# Antibody Fv variants against a glutaredoxin domain-containing protein

The target is a glutaredoxin domain-containing protein from Verrucomicrobiota.

Target sequence: MKLYLKTWCPWCVAAREWLDMRGFGYELIDVEADRADYDEMIQLSGQSKTPTLVTREGVVLPDFGPEELEIFVARHGLKP

Starting Fv, numbered sequentially along each chain: VH: QVQLVQSGAEVKKPGASVKVSCKASGYTFTKHLLNWMRQAPGQGLEWMGWILPKISKTTYADKFQGRVTFTLDTSISTAYMELSRLRSDDTAVYYCARVMQDSLDDSLIIDIWGQGTLVTVSS VL: DVVMTQSPLSLPVTLGQPASISCRSSQSLLEIDGYNALHWYLQKPGQSPQLLIYLVSNRFSGVPDRFSGSGSGTDFTLKISRVEAEDVGVYYCMQSFKLTITFGQGTKLEIK

Folding the sequences together gives this model.
Amino acid sequence: MKLYLKTWCPWCVAAREWLDMRGFGYELIDVEADRADYDEMIQLSGQSKTPTLVTREGVVLPDFGPEELEIFVARHGLKP
Amino acid sequence: QVQLVQSGAEVKKPGASVKVSCKASGYTFTKHLLNWMRQAPGQGLEWMGWILPKISKTTYADKFQGRVTFTLDTSISTAYMELSRLRSDDTAVYYCARVMQDSLDDSLIIDIWGQGTLVTVSS
Amino acid sequence: DVVMTQSPLSLPVTLGQPASISCRSSQSLLEIDGYNALHWYLQKPGQSPQLLIYLVSNRFSGVPDRFSGSGSGTDFTLKISRVEAEDVGVYYCMQSFKLTITFGQGTKLEIK
Repeated sequence: MKLYLKTWCPWCVAAREWLDMRGFGYELIDVEADRADYDEMIQLSGQSKTPTLVTREGVVLPDFGPEELEIFVARHGLKP
Repeated sequence: QVQLVQSGAEVKKPGASVKVSCKASGYTFTKHLLNWMRQAPGQGLEWMGWILPKISKTTYADKFQGRVTFTLDTSISTAYMELSRLRSDDTAVYYCARVMQDSLDDSLIIDIWGQGTLVTVSS
Repeated sequence: DVVMTQSPLSLPVTLGQPASISCRSSQSLLEIDGYNALHWYLQKPGQSPQLLIYLVSNRFSGVPDRFSGSGSGTDFTLKISRVEAEDVGVYYCMQSFKLTITFGQGTKLEIK
């Protein structure tokens, strides 16, 4: 999974903590470190807000909080 | 009707601690980041930090690091700010305040403020 | 830390006249998404602060259209096209760039 984020954003910190506490693996993509990664997130999700999660199959969860993340993980059968 | 209702005024001696409560109603408490500010008499506003209620994640302004603690009781939608080792220059009105967005963006826009809690520190 | 500097600190204004308040930041408030993290608040006498303008130029719900905001980067302005008696109070700019909040010193608007 790829997690597009801003490392200091409170909602992005919450997403990282949620995934880490449950043992999920993901690639952390700091959209501020490379503009190309910010543009990639926009192209994949159709919007510019972080956090945005993209699965290996290409399923996108844009602009989410912990509740949306929990539902998404369950719905798509994602395992740690 | 979104509200933040704070605990009543307090009088403390130097060296004591104070704990101010902030009860939220009219919105989903865990979806919104909560800030604490203060304002000394006749002075400007000073940011103390924020807490994200969902996972109790906190940030404290450098000036207050080591003296302030933010806590929560999510079962009653209430936040707490505790300030220790009080000095006379901690005399201020203390505010809790909500970030407007429940959608996740990178701006902290404060839309709702509590009524304020006067804390007086005197010998 | 981002330092916010307001001018003037005291603003006596005649009813019906325009008013302008300047806010300057010690560093750019421009985020990667193209928004500047700068907001304006009014604290009326004896009240909690209230949001007027967010993200430089967006009026909050219920704020009269005589209030407007402008600027970018480090220089920002709040304008009142025609000052009314209810506009009395202290105006604060607030930055929210990257995890931190800093207020300007405040501008006290009084009717002369």

All structures and binding effects described here are computed, and none has been measured.

1. Heavy-chain L104D, in CDR-H3, leaves predicted binding about level with the starting design. Leu104 lies against target Trp11 and Phe64, whereas the aspartate only grazes target Lys49, and heavy-chain Asp105 loses its contact with that lysine. The contacts do not explain why giving up hydrophobic packing costs so little. The starting design remains the running best.

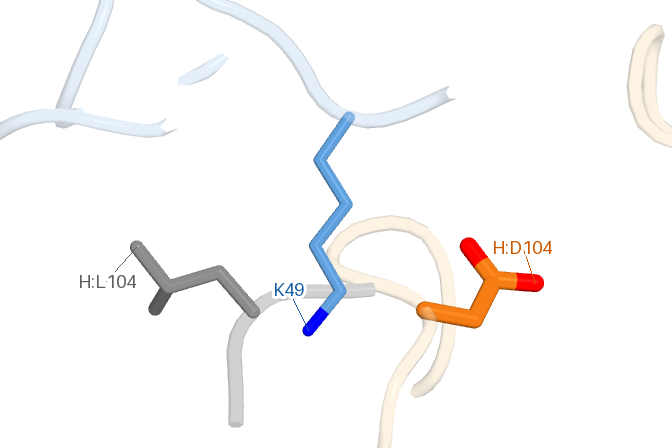
Heavy-chain L104D near target Lys49, with the old binder laid onto the new pose, the old side chain in gray, the new one in orange and the target residue in blue. Here and below, any dashes link polar atoms that lie close in one sampled model; the discussion ignores those that don't recur across predictions.

2. Light-chain L99G, in CDR-L3, gives a far better predicted binder and becomes the running best. The leucine sits against target Trp8, Cys9 and Pro10, while glycine scarcely reaches Trp8. CDR-H3 gains hydrogen bonds, from the backbone of heavy-chain Ser103 to target Lys49 and from heavy-chain Asp106 to the backbone and side chain of target Thr50. Meanwhile, heavy-chain Leu104 and Asp105 lose their packing with target Trp11 and Lys49, respectively, and light-chain Lys98 loses its salt bridge to target Glu32. Removing the side chain may relieve crowding and let the Fv settle into a better position.

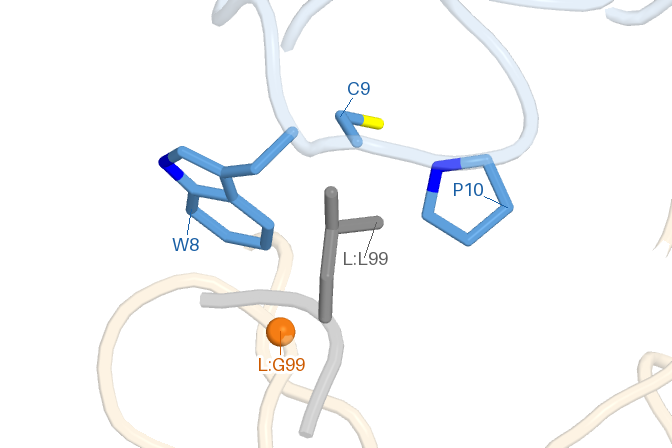
Light-chain L99G with target Trp8, Cys9 and Pro10.

3. Heavy-chain I55V, in CDR-H2, is expected neither to help nor to hurt, and is not kept. Both residues contact target Ala14, but valine meets target Pro66 in place of Glu17. Either branched hydrophobic side chain seems adequate beside the small alanine.

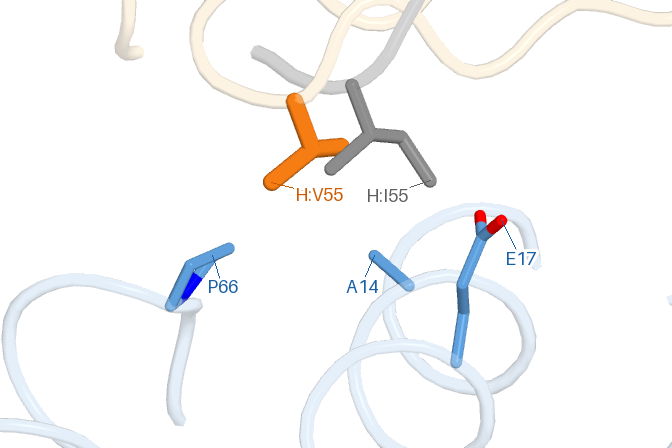
Heavy-chain I55V with target Ala14, Glu17 and Pro66.

4. Heavy-chain K54V, also in CDR-H2, is expected to help and is carried forward. Lysine rests on target Pro66 and forms a salt bridge with target Glu67. Valine gives up the bridge, keeps Pro66 and adds packing against target Trp11. A compact nonpolar group plausibly suits these two rings better than a flexible, charged one. Heavy-chain Asp106 also no longer lies near the like charge of target Asp63, which may contribute.

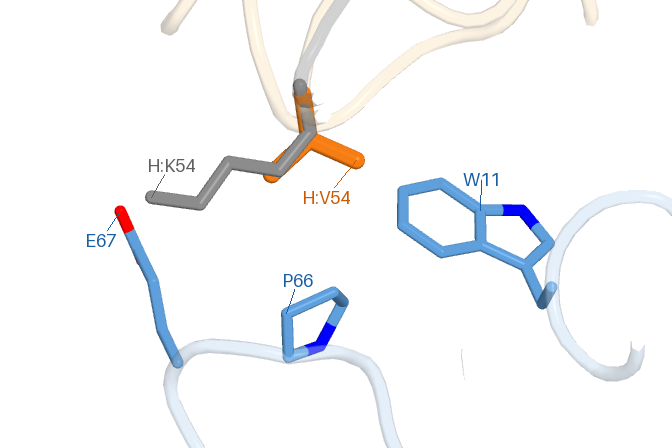
Heavy-chain K54V with target Trp11, Pro66 and Glu67.

5. With light-chain G99W, the Fv is a far poorer predicted binder, so glycine stays. Tryptophan packs against target Trp8 and Pro10, where glycine makes almost no contact. However, heavy-chain Lys57 comes away from target Val13, and heavy-chain Asp106 loses both its packing with target Lys6 and its hydrogen bond to the target Thr50 backbone. Together with round 2, this suggests that bulk here adds local contact at the expense of the heavy chain's fit.

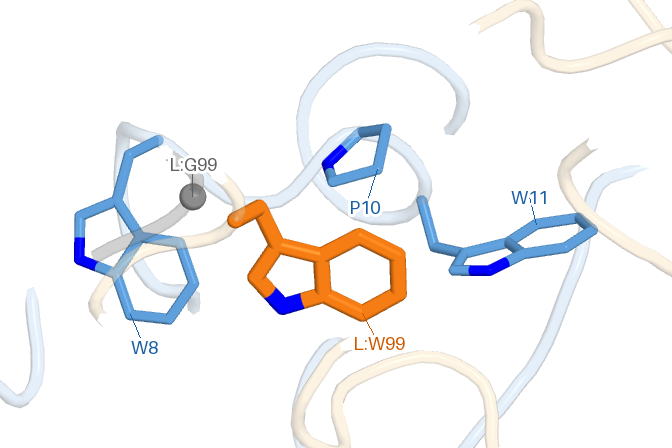
Light-chain G99W with target Trp8, Pro10 and Trp11.

6. Heavy-chain L33T, in CDR-H1, makes no clear difference to predicted binding and is set aside. Leucine packs against target Pro10, while the smaller, more polar threonine just brushes Pro10 and Trp11. Light-chain Lys98 gains contact with target Glu32, perhaps offsetting the looser fit.

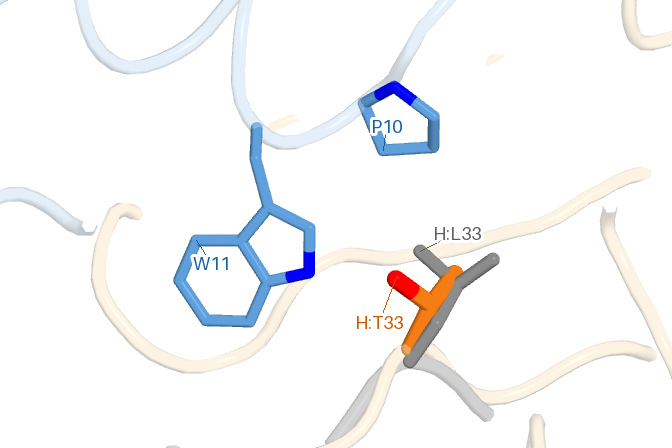
Heavy-chain L33T with target Pro10 and Trp11.

7. Predicted binding holds steady with heavy-chain D105Q, in CDR-H3, and the running best stands. Aspartate and glutamine each make only marginal contact with target Lys49. The negative charge therefore seems to offer little net benefit over a longer, neutral amide, despite the nearby lysine.

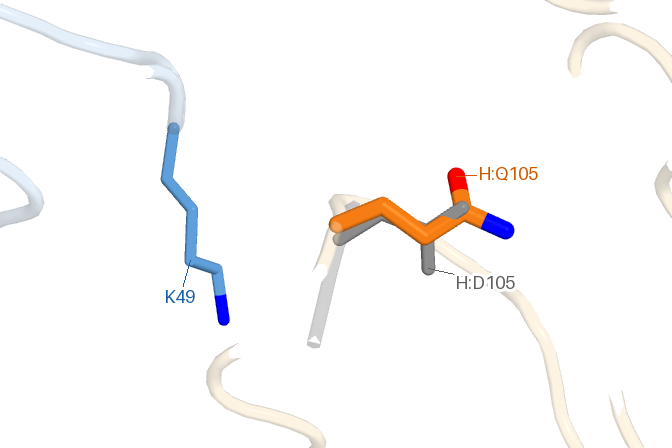
Heavy-chain D105Q with target Lys49.

8. Heavy-chain W50V, in CDR-H2, is expected to have little effect and is not adopted. Tryptophan lies against target Pro10, but valine finds no consistent contact, and heavy-chain Leu108 also loses its hold on that proline. The large ring appears dispensable in this setting, although the contacts do not show why.

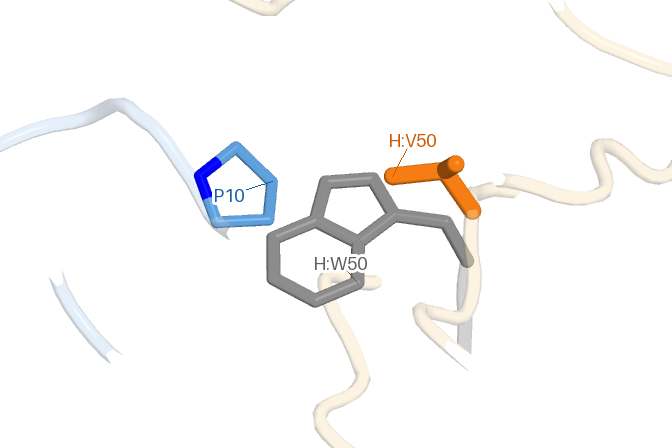
Heavy-chain W50V with target Pro10.

9. Light-chain I32S, in CDR-L1, yields a comparable predicted binder and is not kept. Isoleucine packs against target Glu32, Arg35 and Tyr38, and its backbone forms a hydrogen bond with Arg35. Serine loses the Arg35 packing, retains the rest and adds a hydrogen bond to Glu32, while light-chain Asp33 gains contact with target Tyr38. These gains may roughly balance the lost nonpolar surface.

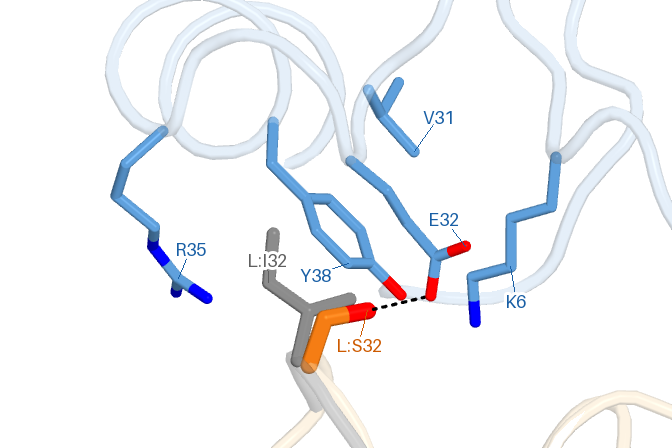
Light-chain I32S with target Glu32, Arg35 and Tyr38.

10. Light-chain I32V is also neutral for predicted binding, so isoleucine remains. Valine gives up packing with target Arg35 but keeps the backbone hydrogen bond to it, along with the Glu32 and Tyr38 contacts. Heavy-chain Thr30 gains a hydrogen bond to target Glu67, and light-chain Asp33 again meets target Tyr38. The position may be tolerant because isoleucine, serine and valine all preserve the same core contacts.

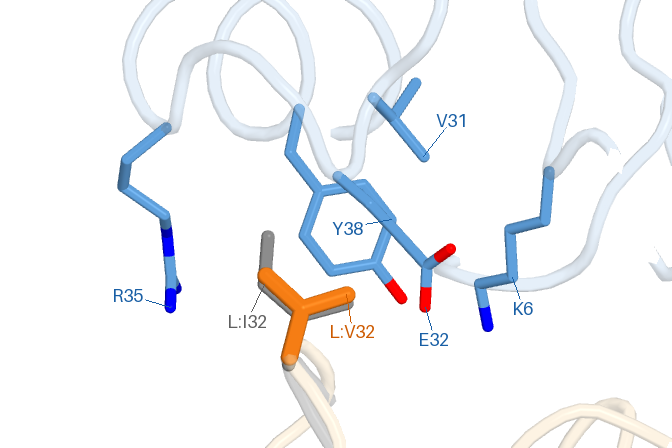
Light-chain I32V with target Glu32, Arg35 and Tyr38.

11. Heavy-chain L52D, in CDR-H2, is expected to hurt greatly and is rejected. Leucine nestles against target Pro10 and Trp11, whereas aspartate only skims Pro10 and Ala14. Heavy-chain Val54 loses its packing with target Trp11 as well. A carboxylate is costly to remove from water, and this nonpolar patch probably offers little in return.

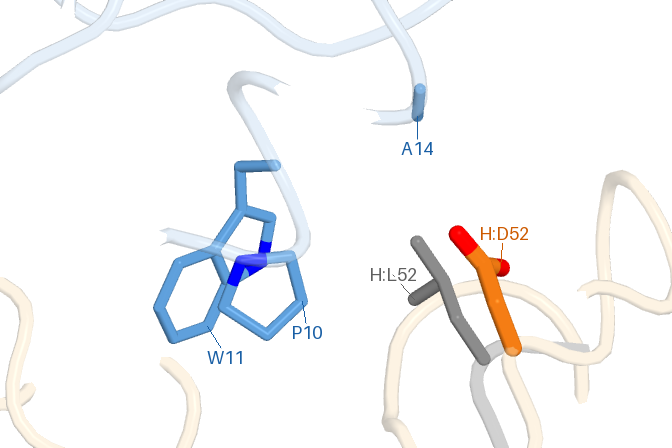
Heavy-chain L52D with target Pro10, Trp11 and Ala14.

12. Heavy-chain D105S produces a better predicted binder, which becomes the running best. Like aspartate, serine hardly touches target Lys49, and the only new contact is between light-chain Asp33 and target Tyr38. Charge removal alone is an unlikely cause, since glutamine brings no gain in round 7. A small, uncharged residue may suit the loop's shape, but the local contacts leave the reason open.

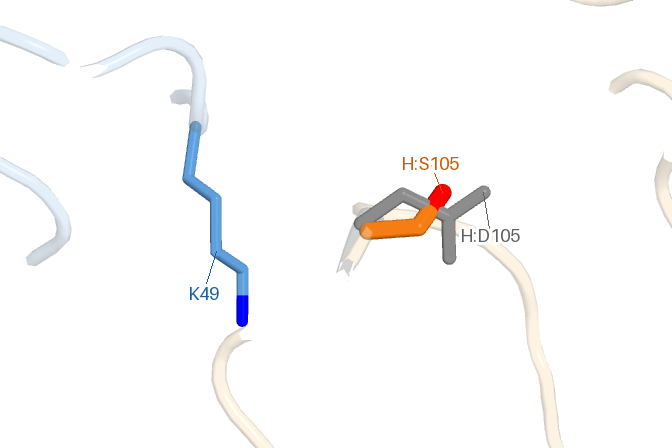
Heavy-chain D105S with target Lys49.

13. Heavy-chain L33I leaves predicted binding essentially unchanged and is not carried forward. Isoleucine keeps leucine's packing with target Pro10 and extends it to Trp11. As with threonine in round 6, the amount of contact at this position seems to matter little.

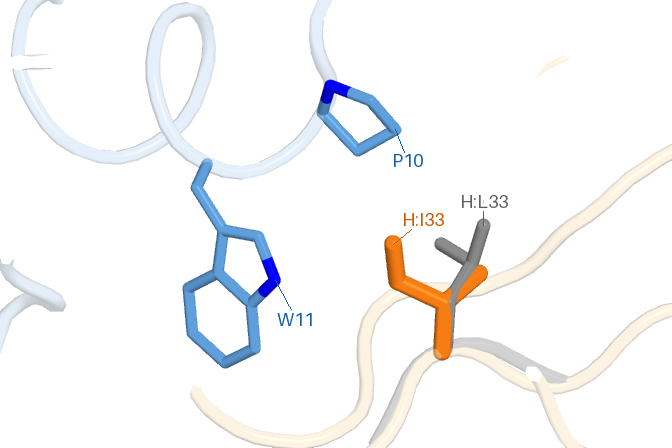
Heavy-chain L33I with target Pro10 and Trp11.

14. Light-chain I32S, now made alongside heavy-chain Ser105, is again expected neither to help nor to hurt, and the running best stands. Serine once more trades packing with target Arg35 for a hydrogen bond to target Glu32. This time light-chain Asp33 leaves target Tyr38 and forms a salt bridge with target Lys6, and heavy-chain Asp106 gains contact with target Trp8. Added polar contacts need not improve a prediction, possibly because they replace interactions with water.

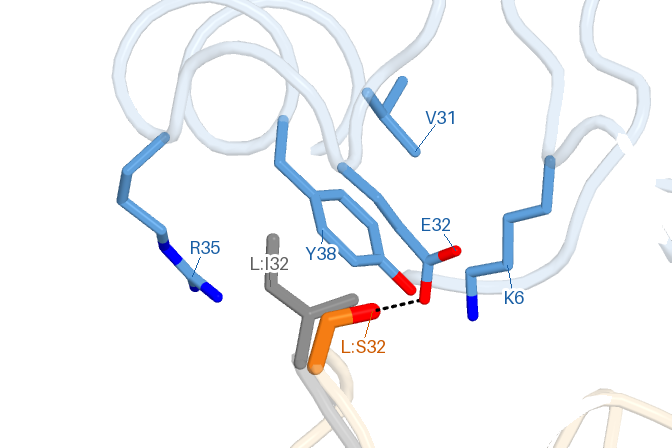
Light-chain I32S with target Lys6, Glu32, Arg35 and Tyr38.

15. Heavy-chain L108K, in CDR-H3, makes a poorer predicted binder and is dropped. Both side chains pack against target Pro10, although light-chain Asp33 loses its contact with target Tyr38. That loss also occurs without a net penalty in round 14, so the likelier cause is the positive charge brought near a nonpolar surface.

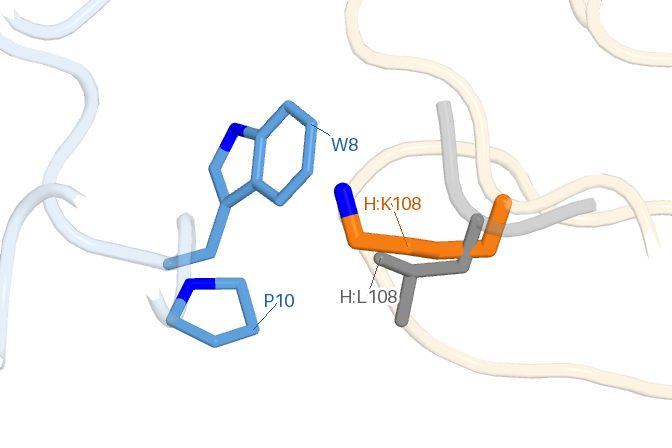
Heavy-chain L108K with target Trp8 and Pro10.

16. Heavy-chain D102E, in CDR-H3, has no appreciable effect on predicted binding and is not kept. Either residue forms a hydrogen bond to target Lys49 through its own backbone, which probably explains why a longer side chain makes so little difference.

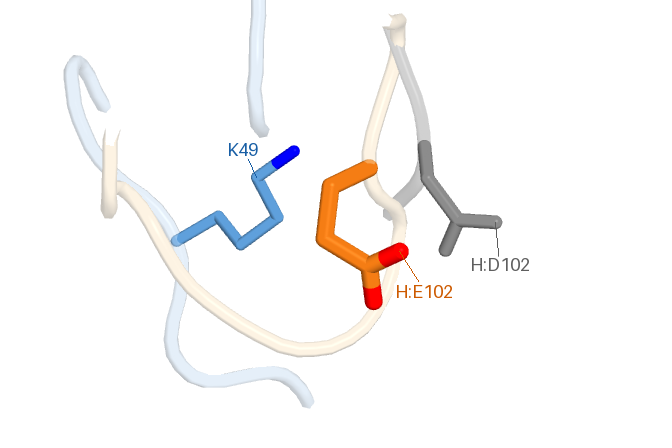
Heavy-chain D102E with target Lys49.

The best design overall is that of round 12, which carries heavy-chain K54V/D105S and light-chain L99G. It is a far better predicted binder than the starting Fv, and its interface is modelled with confidence.

Final sequence: VH: QVQLVQSGAEVKKPGASVKVSCKASGYTFTKHLLNWMRQAPGQGLEWMGWILPVISKTTYADKFQGRVTFTLDTSISTAYMELSRLRSDDTAVYYCARVMQDSLSDSLIIDIWGQGTLVTVSS VL: DVVMTQSPLSLPVTLGQPASISCRSSQSLLEIDGYNALHWYLQKPGQSPQLLIYLVSNRFSGVPDRFSGSGSGTDFTLKISRVEAEDVGVYYCMQSFKGTITFGQGTKLEIK

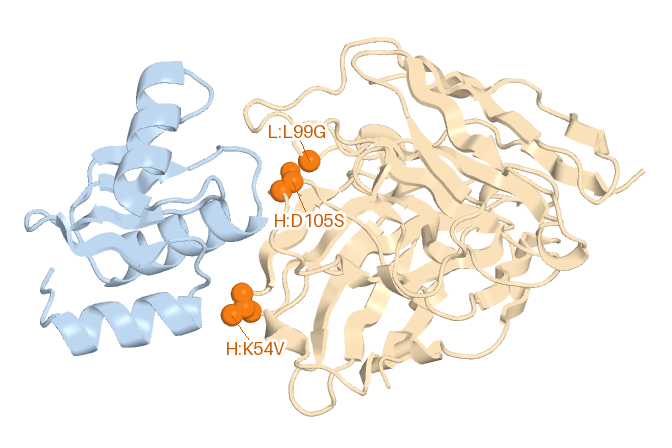
The whole final complex, with the target in pale blue, the binder in pale orange and the side chains that differ from the start as orange spheres.

Against this target, the predictions favor nonpolar cover over the helical patch formed by Pro10, Trp11 and Ala14, extending to Pro66. Heavy-chain Leu52 appears central, with valine preferred to lysine at heavy-chain position 54 and leucine preferred to lysine at 108. The neighboring heavy-chain positions 33, 50 and 55 are more forgiving, each accepting the uncharged replacements tried singly. Small residues are favored at two sites that then scarcely touch the target: glycine at light-chain position 99 and serine at heavy-chain position 105.

Polar contacts surround this patch in the final model. Heavy-chain Asp106 pairs with target Lys6 and forms hydrogen bonds with target Thr50, while heavy-chain Thr30 and Lys31 engage the acidic target surface at Glu67 and Glu68. None of these three binder residues is varied, so their importance is inferred. Heavy-chain position 102 and light-chain position 32 bond through their backbones to target Lys49 and Arg35, respectively, and allow some choice of side chain. The predictions chiefly disfavor charged residues against the nonpolar patch and bulk at light-chain position 99, even when that bulk adds contact with the target.